# Side-chain swaps in an antibody Fv against a molybdopterin synthase sulfur carrier subunit

The target was the molybdopterin synthase sulfur carrier subunit from Paracoccaceae: MVEINLWSGLRRLAGDQVVIPVTGSTVRAILDALVAAHPALAPVIKAGVSVSVNGEIVTDLNAPVAETDEVYLIQRIKGG

The starting Fv, with its heavy (HC) and light (LC) chains each numbered sequentially, was: VH: QVQLQQSGAELVKPGASVKLSCKASGYTSTGHSWYWVKQRPGQGLEWIGEIRTKSGKLNFNEKFKSKATLTVDKSSSTAYMQLSSLTSEDSAVYYCTRHALPDYWGQGTLVTVSA VL: DIQMTQSPASLSVSVGETVTITCRASENIGLNLAWYQQKQGKSPQLLVYAADFLADGVPSRFSGSGSGTQYSLKINSLQSEDFGSYYCQHSHRGTRTFGGGTKLEIK

Co-folded model of the target and the binder:
């Protein structure tokens, strides 16, 4: 499974979990699986999150993701 | 209470090799990389390279690719860096780090290369 | 390799002042930039990642900004605990390079 690491501001929407394991092989698939497990994240993800894979921001939802990748989900705050 | 405990200071002769260790405790995530960083006295930080715990995949700063060998022992949560063919330019503090949120850094290991 | 040019190399300032440190990459790094603080005698600590996200526990007087090849770290109302060295680092294309660092000293 891919381990998705949550930025601290997102953890309250996922039962205070720091890391959420999901199944998927693309950025889109792992975000869909995350929302399925934690529906409270759906509005934040739809509003636009930043996804980091192995230390690099990835904007292509079709980008491949391996189970060995380091994946971080972070929320961008407007006005910053 | 996550801690990265690095091995003790090393005093070595030119041409020798040294193997540094970095042991993680209080944090057991298997998906994070181990990073190594060099800092010469009074100078800035240099990224040496990384090893990913799960895959063993390596990425290096080209400058260090032939100097450093990175390994990991998953069962002991310990990463190793071997520095070969030591010269005075290798005298520095070496840090290990695991870039998570928050990040965790070891205390550093001083390596002194002296004839 | 991607080169990182950080400026200034050193800065002498007083508590309460506002400081800006800049970092320029030799090519577009797509917001893949972090800022680290190193207090004297201590290990580095992450301040900012992905150009403008504060790490947990970092005071709001710190902020990151920038895009493309140019990035900045700003410290508003500098505090005595903020003195030390600051480094940018890119994380683009599978490698990482630190900037040369900025030493922030008490005036």

Nothing was measured in a laboratory, and every structure and outcome below was a computed prediction.

1. The first variant, HC T30->D + LC H92->K, came out about level with the start in the prediction. In CDR-L3, the lysine replaced a hydrogen bond to target E56 with packing and a salt bridge, while HC position 30 only grazed target E3 with either side chain. Pairing the charges brought no evident net benefit, so the starting design remained the template, the best design so far.

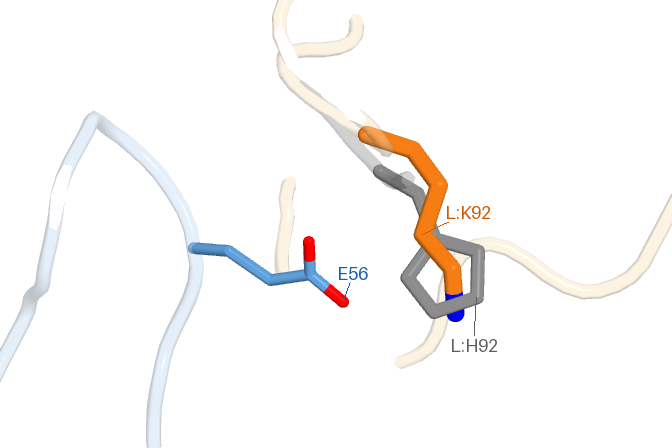
LC H92->K beside target E56, with the old side chain in gray, the new one in orange and the target in blue. Each close-up shows one of several predicted models, with close polar atoms joined by dashes; the text follows the consensus of the predictions, so the two can differ.

2. HC L101->Y + LC N32->Y was predicted to diminish binding and was dropped. HC L101 in CDR-H3 had rested against target Y72, and LC N32 in CDR-L1 had touched target E56 and hydrogen-bonded to the backbone of target I57. The variant could not be placed reliably, so crowding by the larger tyrosines was only a possible explanation.

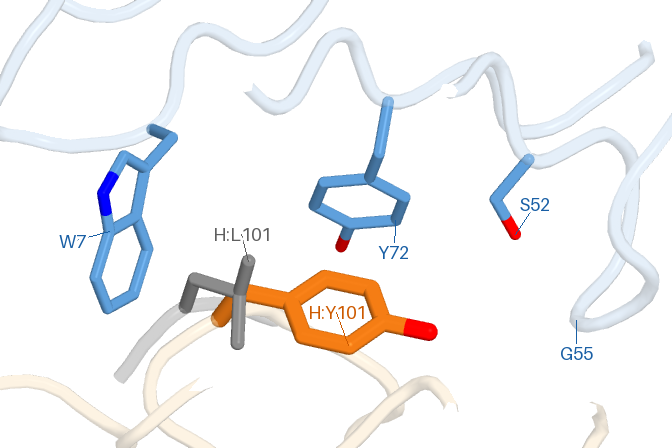
HC L101->Y laid onto the template's pose, with target W7, S52, G55 and Y72.

3. HC K54->H + LC N32->R also came out behind in the prediction. Both original residues had hydrogen-bonded to the target backbone, HC K54 from CDR-H2 to target E67 and LC N32 to target I57. Histidine may have lacked the reach, or arginine the room, but no dependable pose emerged to distinguish these possibilities.

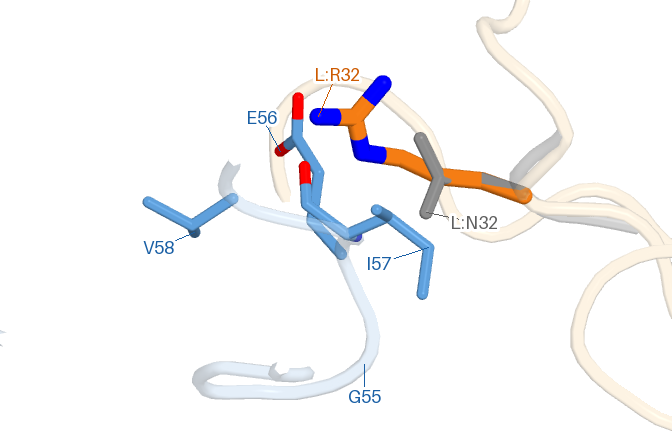
LC N32->R laid onto the template's pose, with target G55, E56, I57 and V58.

4. With HC S55->F + LC L31->F, the design fell behind the template in the prediction. The CDR-H2 serine had sat against target T68, and the CDR-L1 leucine had just brushed target R76. Aromatic rings may have been too bulky beside these target loops, although their placement was uncertain.

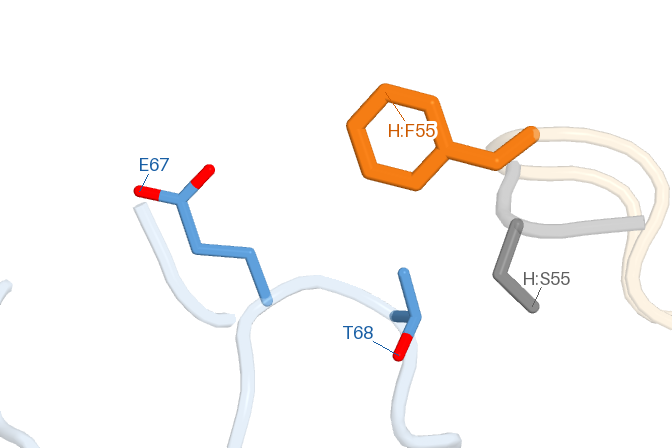
HC S55->F beside target E67 and T68.

5. The pair HC R52->V + LC D56->E was predicted to diminish binding. HC R52 in CDR-H2 had lain against target N54, and LC D56 in CDR-L2 had hydrogen-bonded to target S8. Valine removed both reach and charge, while glutamate kept the charge on a longer side chain. Without a trustworthy pose, neither could be singled out.

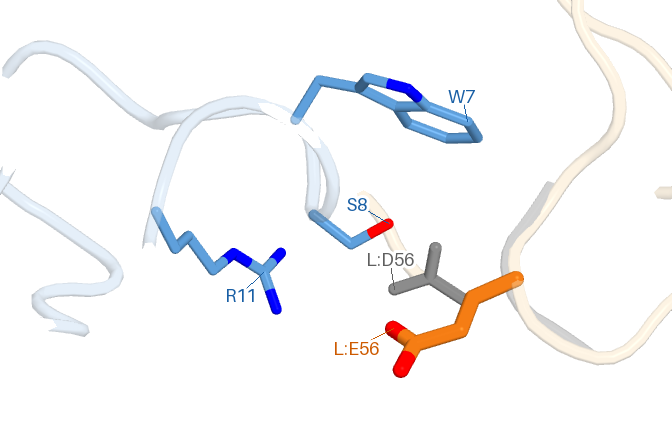
LC D56->E laid onto the template's pose, with target W7, S8 and R11.

6. Two CDR-H1 swaps, HC S33->K + HC Y35->F, came out behind in the prediction, leaving the template unchanged. HC S33 had held target E70 through both backbone and side-chain hydrogen bonds, whereas HC Y35 had no consistent contact. The new pose was unresolved, but a long lysine may have been a poor substitute for a closely placed hydroxyl, despite its complementary charge.

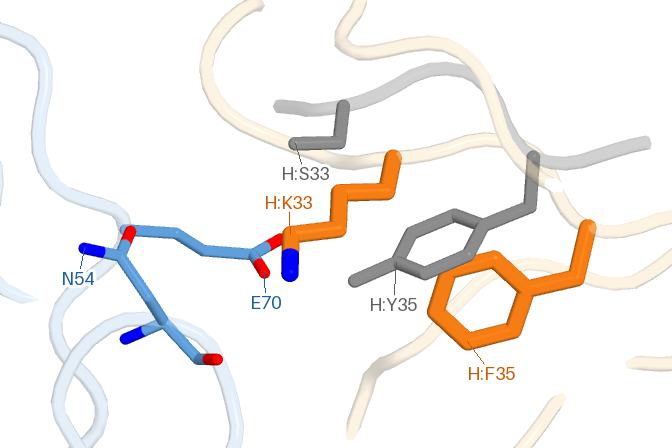
HC S33->K + HC Y35->F with target N54 and E70.

7. HC G31->E + LC F53->L was predicted to boost binding and became the template. In CDR-L2, phenylalanine had covered target I74, Q75 and R76, whereas leucine kept only the last of these. HC L101 meanwhile gained packing against target W7 and I74, and HC position 31 still only skimmed target E3 and E70. The smaller leucine may have let CDR-H3 settle onto this hydrophobic surface, though the two swaps were not tested separately.

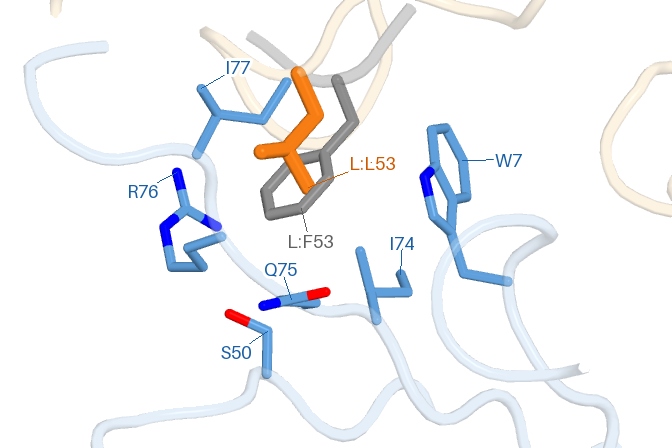
LC F53->L among target W7, I74, Q75 and R76.

8. HC K54->R + LC Y49->H left predicted binding essentially unchanged and was not kept. Arginine preserved the bond to the backbone of target E67 but lost the template's salt bridge to target E3 and its contact with target T68. In the LC framework, histidine still lay against target I74 but gave up a hydrogen bond to target S52. The lost contacts therefore seemed dispensable.

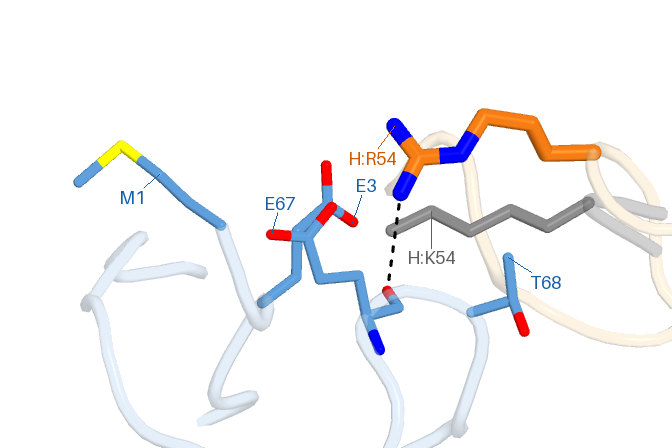
HC K54->R with target M1, E3, E67 and T68.

9. HC H99->W + LC L54->M likewise came out about even in the prediction, and the template stood. In CDR-H3, tryptophan exchanged a backbone hydrogen bond to target Y72 for packing against that residue, while the CDR-L2 methionine lost a marginal contact with target W7. One way of engaging the tyrosine may have compensated for the other.

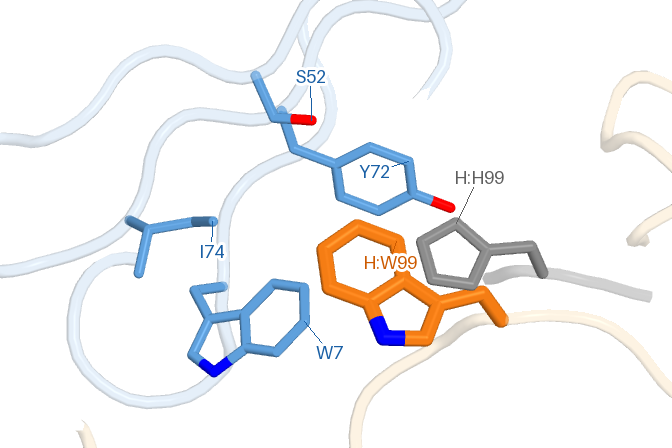
HC H99->W with target W7, S52, Y72 and I74.

10. HC R52->Y + HC K54->L came out far behind in the prediction. The arginine had contacted target N54, and the lysine had engaged target E3, E67 and T68. No reliable pose was found, but removing two positive charges from CDR-H2 plausibly spoiled its match to an acidic part of the target.

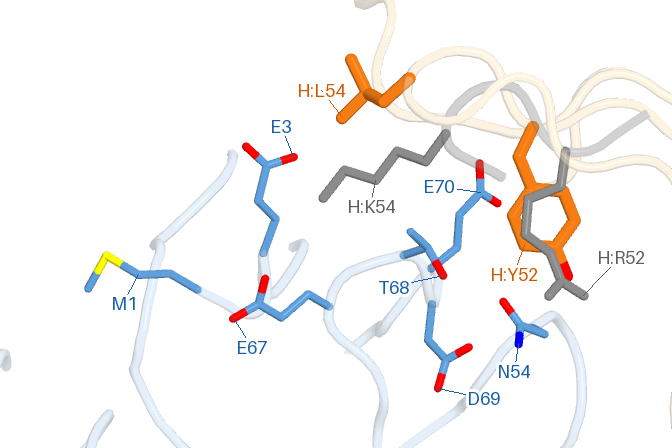
HC R52->Y + HC K54->L with target E3, N54, E67, T68, D69 and E70.

11. HC P102->L + LC H92->F came out ahead in the prediction and was carried forward. Phenylalanine lay against target E56 instead of hydrogen-bonding to it, and HC position 102 had no lasting target contact before or after. CDR-H1 gained contacts with target E3 and E70, while HC H99 lost its backbone bond to target Y72 and HC L101 left target I74. Removing the proline may have relaxed CDR-H3, or the new ring may have improved the fit of CDR-L3.

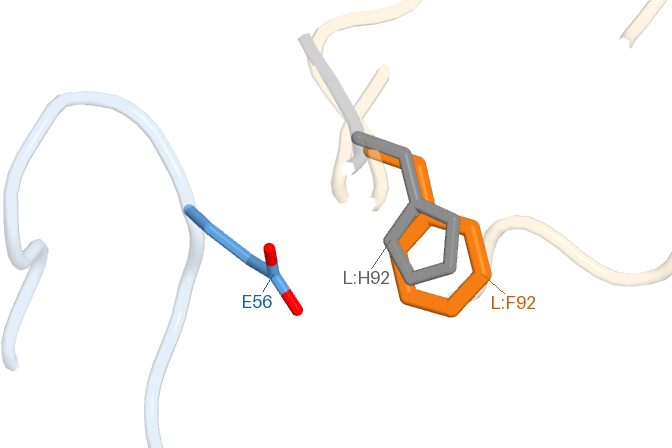
LC H92->F beside target E56.

12. HC A100->S + LC N32->S was predicted to boost binding, giving a new template. HC S100 kept alanine's packing against target N54 and E70 and its backbone bond to the latter, and added a hydroxyl bond to the same glutamate. LC S32 lost contact with target E56 but retained the bond to the backbone of target I57. Elsewhere, LC S91 gained packing against target G55, and two CDR-H1 contacts with target E3 disappeared. Small hydroxyl side chains appeared to suit these close, polar sites.

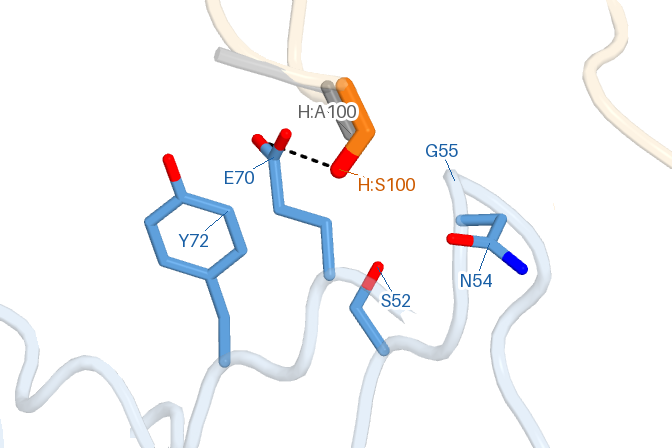
HC A100->S with target S52, N54, G55, E70 and Y72.

13. HC H99->S + LC S32->E was predicted to diminish binding sharply. HC H99 had been only marginally in touch with target E70 and Y72, whereas LC S32 had bonded to the backbone of target I57. A glutamate there could have broken that bond and repelled nearby target E56, but the pose was too uncertain to confirm it.

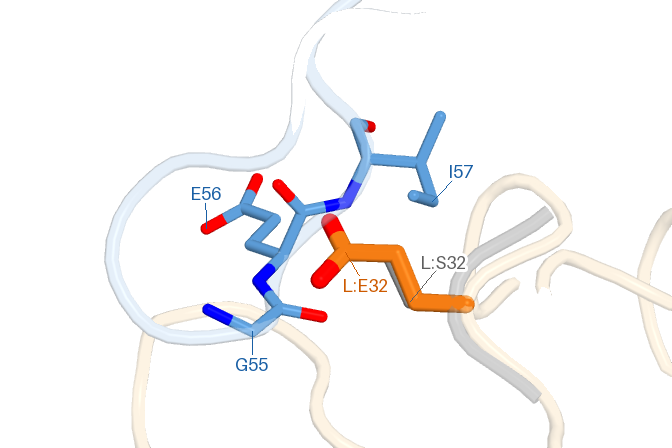
LC S32->E laid onto the template's pose, with target G55, E56 and I57.

14. HC D103->V + LC A50->L fell far behind in the prediction. The CDR-H3 valine lost a faint contact with target W7. The CDR-L2 leucine kept alanine's contact with target I57 and reached target I74, but lost the backbone bond to target R76. HC S33 and HC K54 also lost hydrogen bonds to target E70 and E67, respectively, and HC L101 came off target Y72, suggesting that added bulk had shifted the whole Fv.

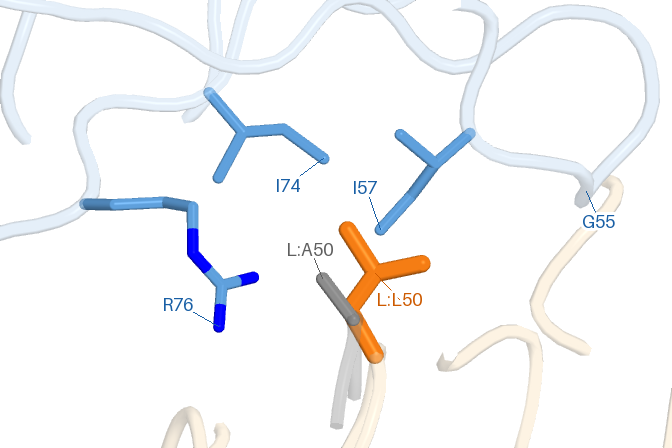
LC A50->L with target G55, I57, I74 and R76.

15. LC S32->P + LC F92->M was predicted to diminish binding greatly. Proline, which cannot donate a hydrogen bond, merely rested against target I57, and methionine scarcely reached target E56. LC S91 lost its hold on target G55, and LC A50 its contact with target I57. A new backbone bond from LC G94 to target E56 apparently could not make up for the looser grip on this loop.

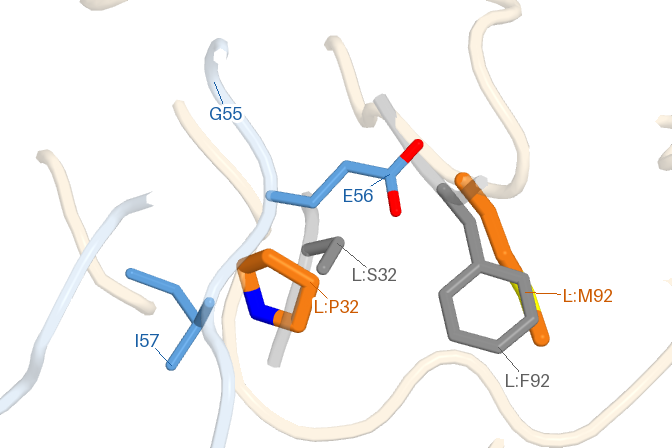
LC S32->P + LC F92->M with target G55, E56 and I57.

16. HC S100->T + LC L54->Y came out far behind the template in the prediction. Threonine touched target N54, G55 and E70 but made neither of serine's hydrogen bonds to the glutamate, perhaps because its extra methyl group disturbed a tight fit. The tyrosine only brushed target W7 and K78. LC D52 gained a salt bridge to target K78, but LC A50 and LC R96 lost bonds to target R76 and N54, respectively.

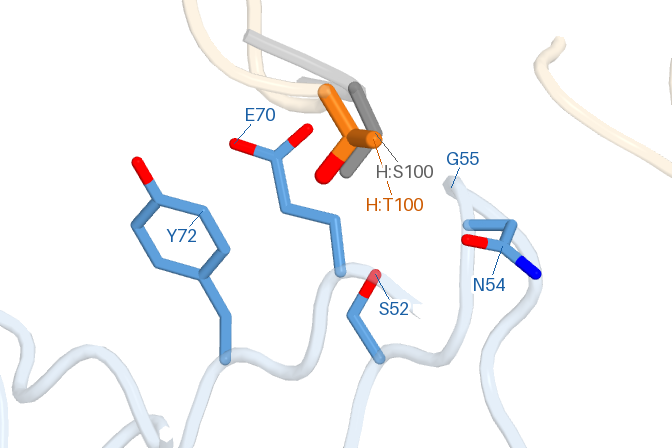
HC S100->T with target S52, N54, G55, E70 and Y72.

17. HC L101->F + LC S91->F was predicted to diminish binding severely and was discarded. HC F101 extended leucine's contacts with target W7 and Y72 to target S52 and I74, while LC F91 in CDR-L3 still touched target G55 but no longer bonded to its backbone. Hydrogen bonds from HC S33 and HC S100 to target E70, and from HC K54 to target E67, also vanished. The broader packing seemed to come at the expense of the polar anchors.

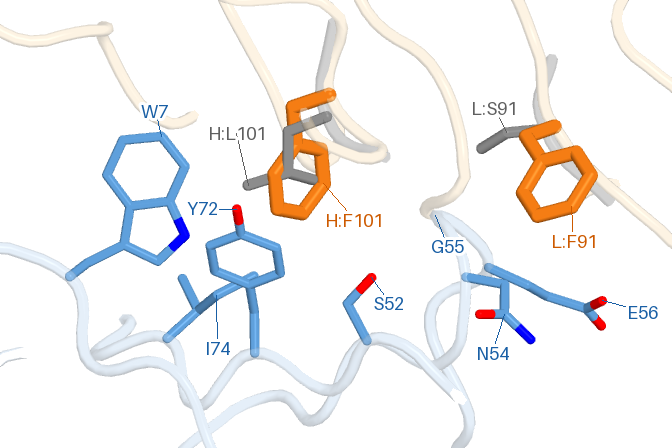
HC L101->F + LC S91->F with target W7, S52, G55, Y72 and I74.

The best design overall was variant 12, which carried HC G31->E + HC A100->S + HC P102->L + LC N32->S + LC F53->L + LC H92->F. It came out far ahead of the start in the prediction, and its interface was modelled with moderate confidence. Its sequence was: VH: QVQLQQSGAELVKPGASVKLSCKASGYTSTEHSWYWVKQRPGQGLEWIGEIRTKSGKLNFNEKFKSKATLTVDKSSSTAYMQLSSLTSEDSAVYYCTRHSLLDYWGQGTLVTVSA VL: DIQMTQSPASLSVSVGETVTITCRASENIGLSLAWYQQKQGKSPQLLVYAADLLADGVPSRFSGSGSGTQYSLKINSLQSEDFGSYYCQHSFRGTRTFGGGTKLEIK

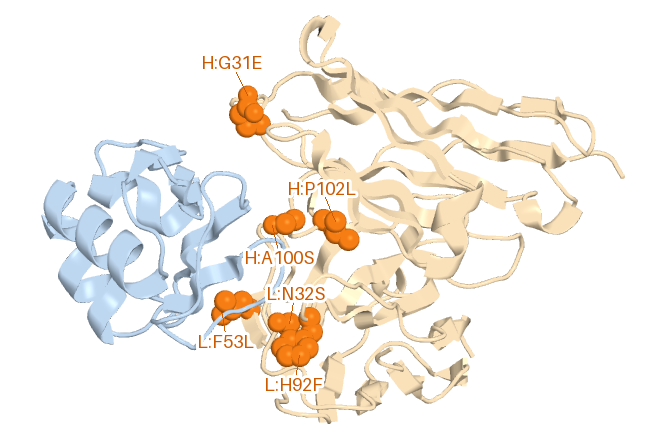
The whole final complex, with the target in pale blue, the binder in pale orange and the side chains that differ from the start as orange spheres.

Because all swaps came in pairs, the preferences of single positions remained inferences. The predictions favored small hydrogen-bonding side chains at the polar anchors: HC S33 and HC S100 at target E70, and LC S91 and LC S32 at the backbone of target G55 and I57. They favored moderately sized hydrophobic residues nearby, with HC L101 against target W7 and Y72 and LC L53 against target R76, together with a small alanine at LC 50. Aromatic rings suited LC 49, against target W7 and I74, and LC 92, against target E56. CDR-H2 fared best with basic residues, HC R52 pairing with target D69 and either lysine or arginine at HC 54 reaching the backbone of target E67. The best design also retained HC H32 at target N5, LC D52 at target R76 and LC D56 at target S8.

The predictions disfavored variants with larger side chains at HC 33, HC 55, HC 101, LC 50 or LC 91, with threonine at HC 100, with a bulky, charged or proline residue at LC 32, or with less positive charge in CDR-H2. Added packing repeatedly failed to compensate when the hydrogen bonds to target E70 or to the backbone of target G55 and I57 were lost.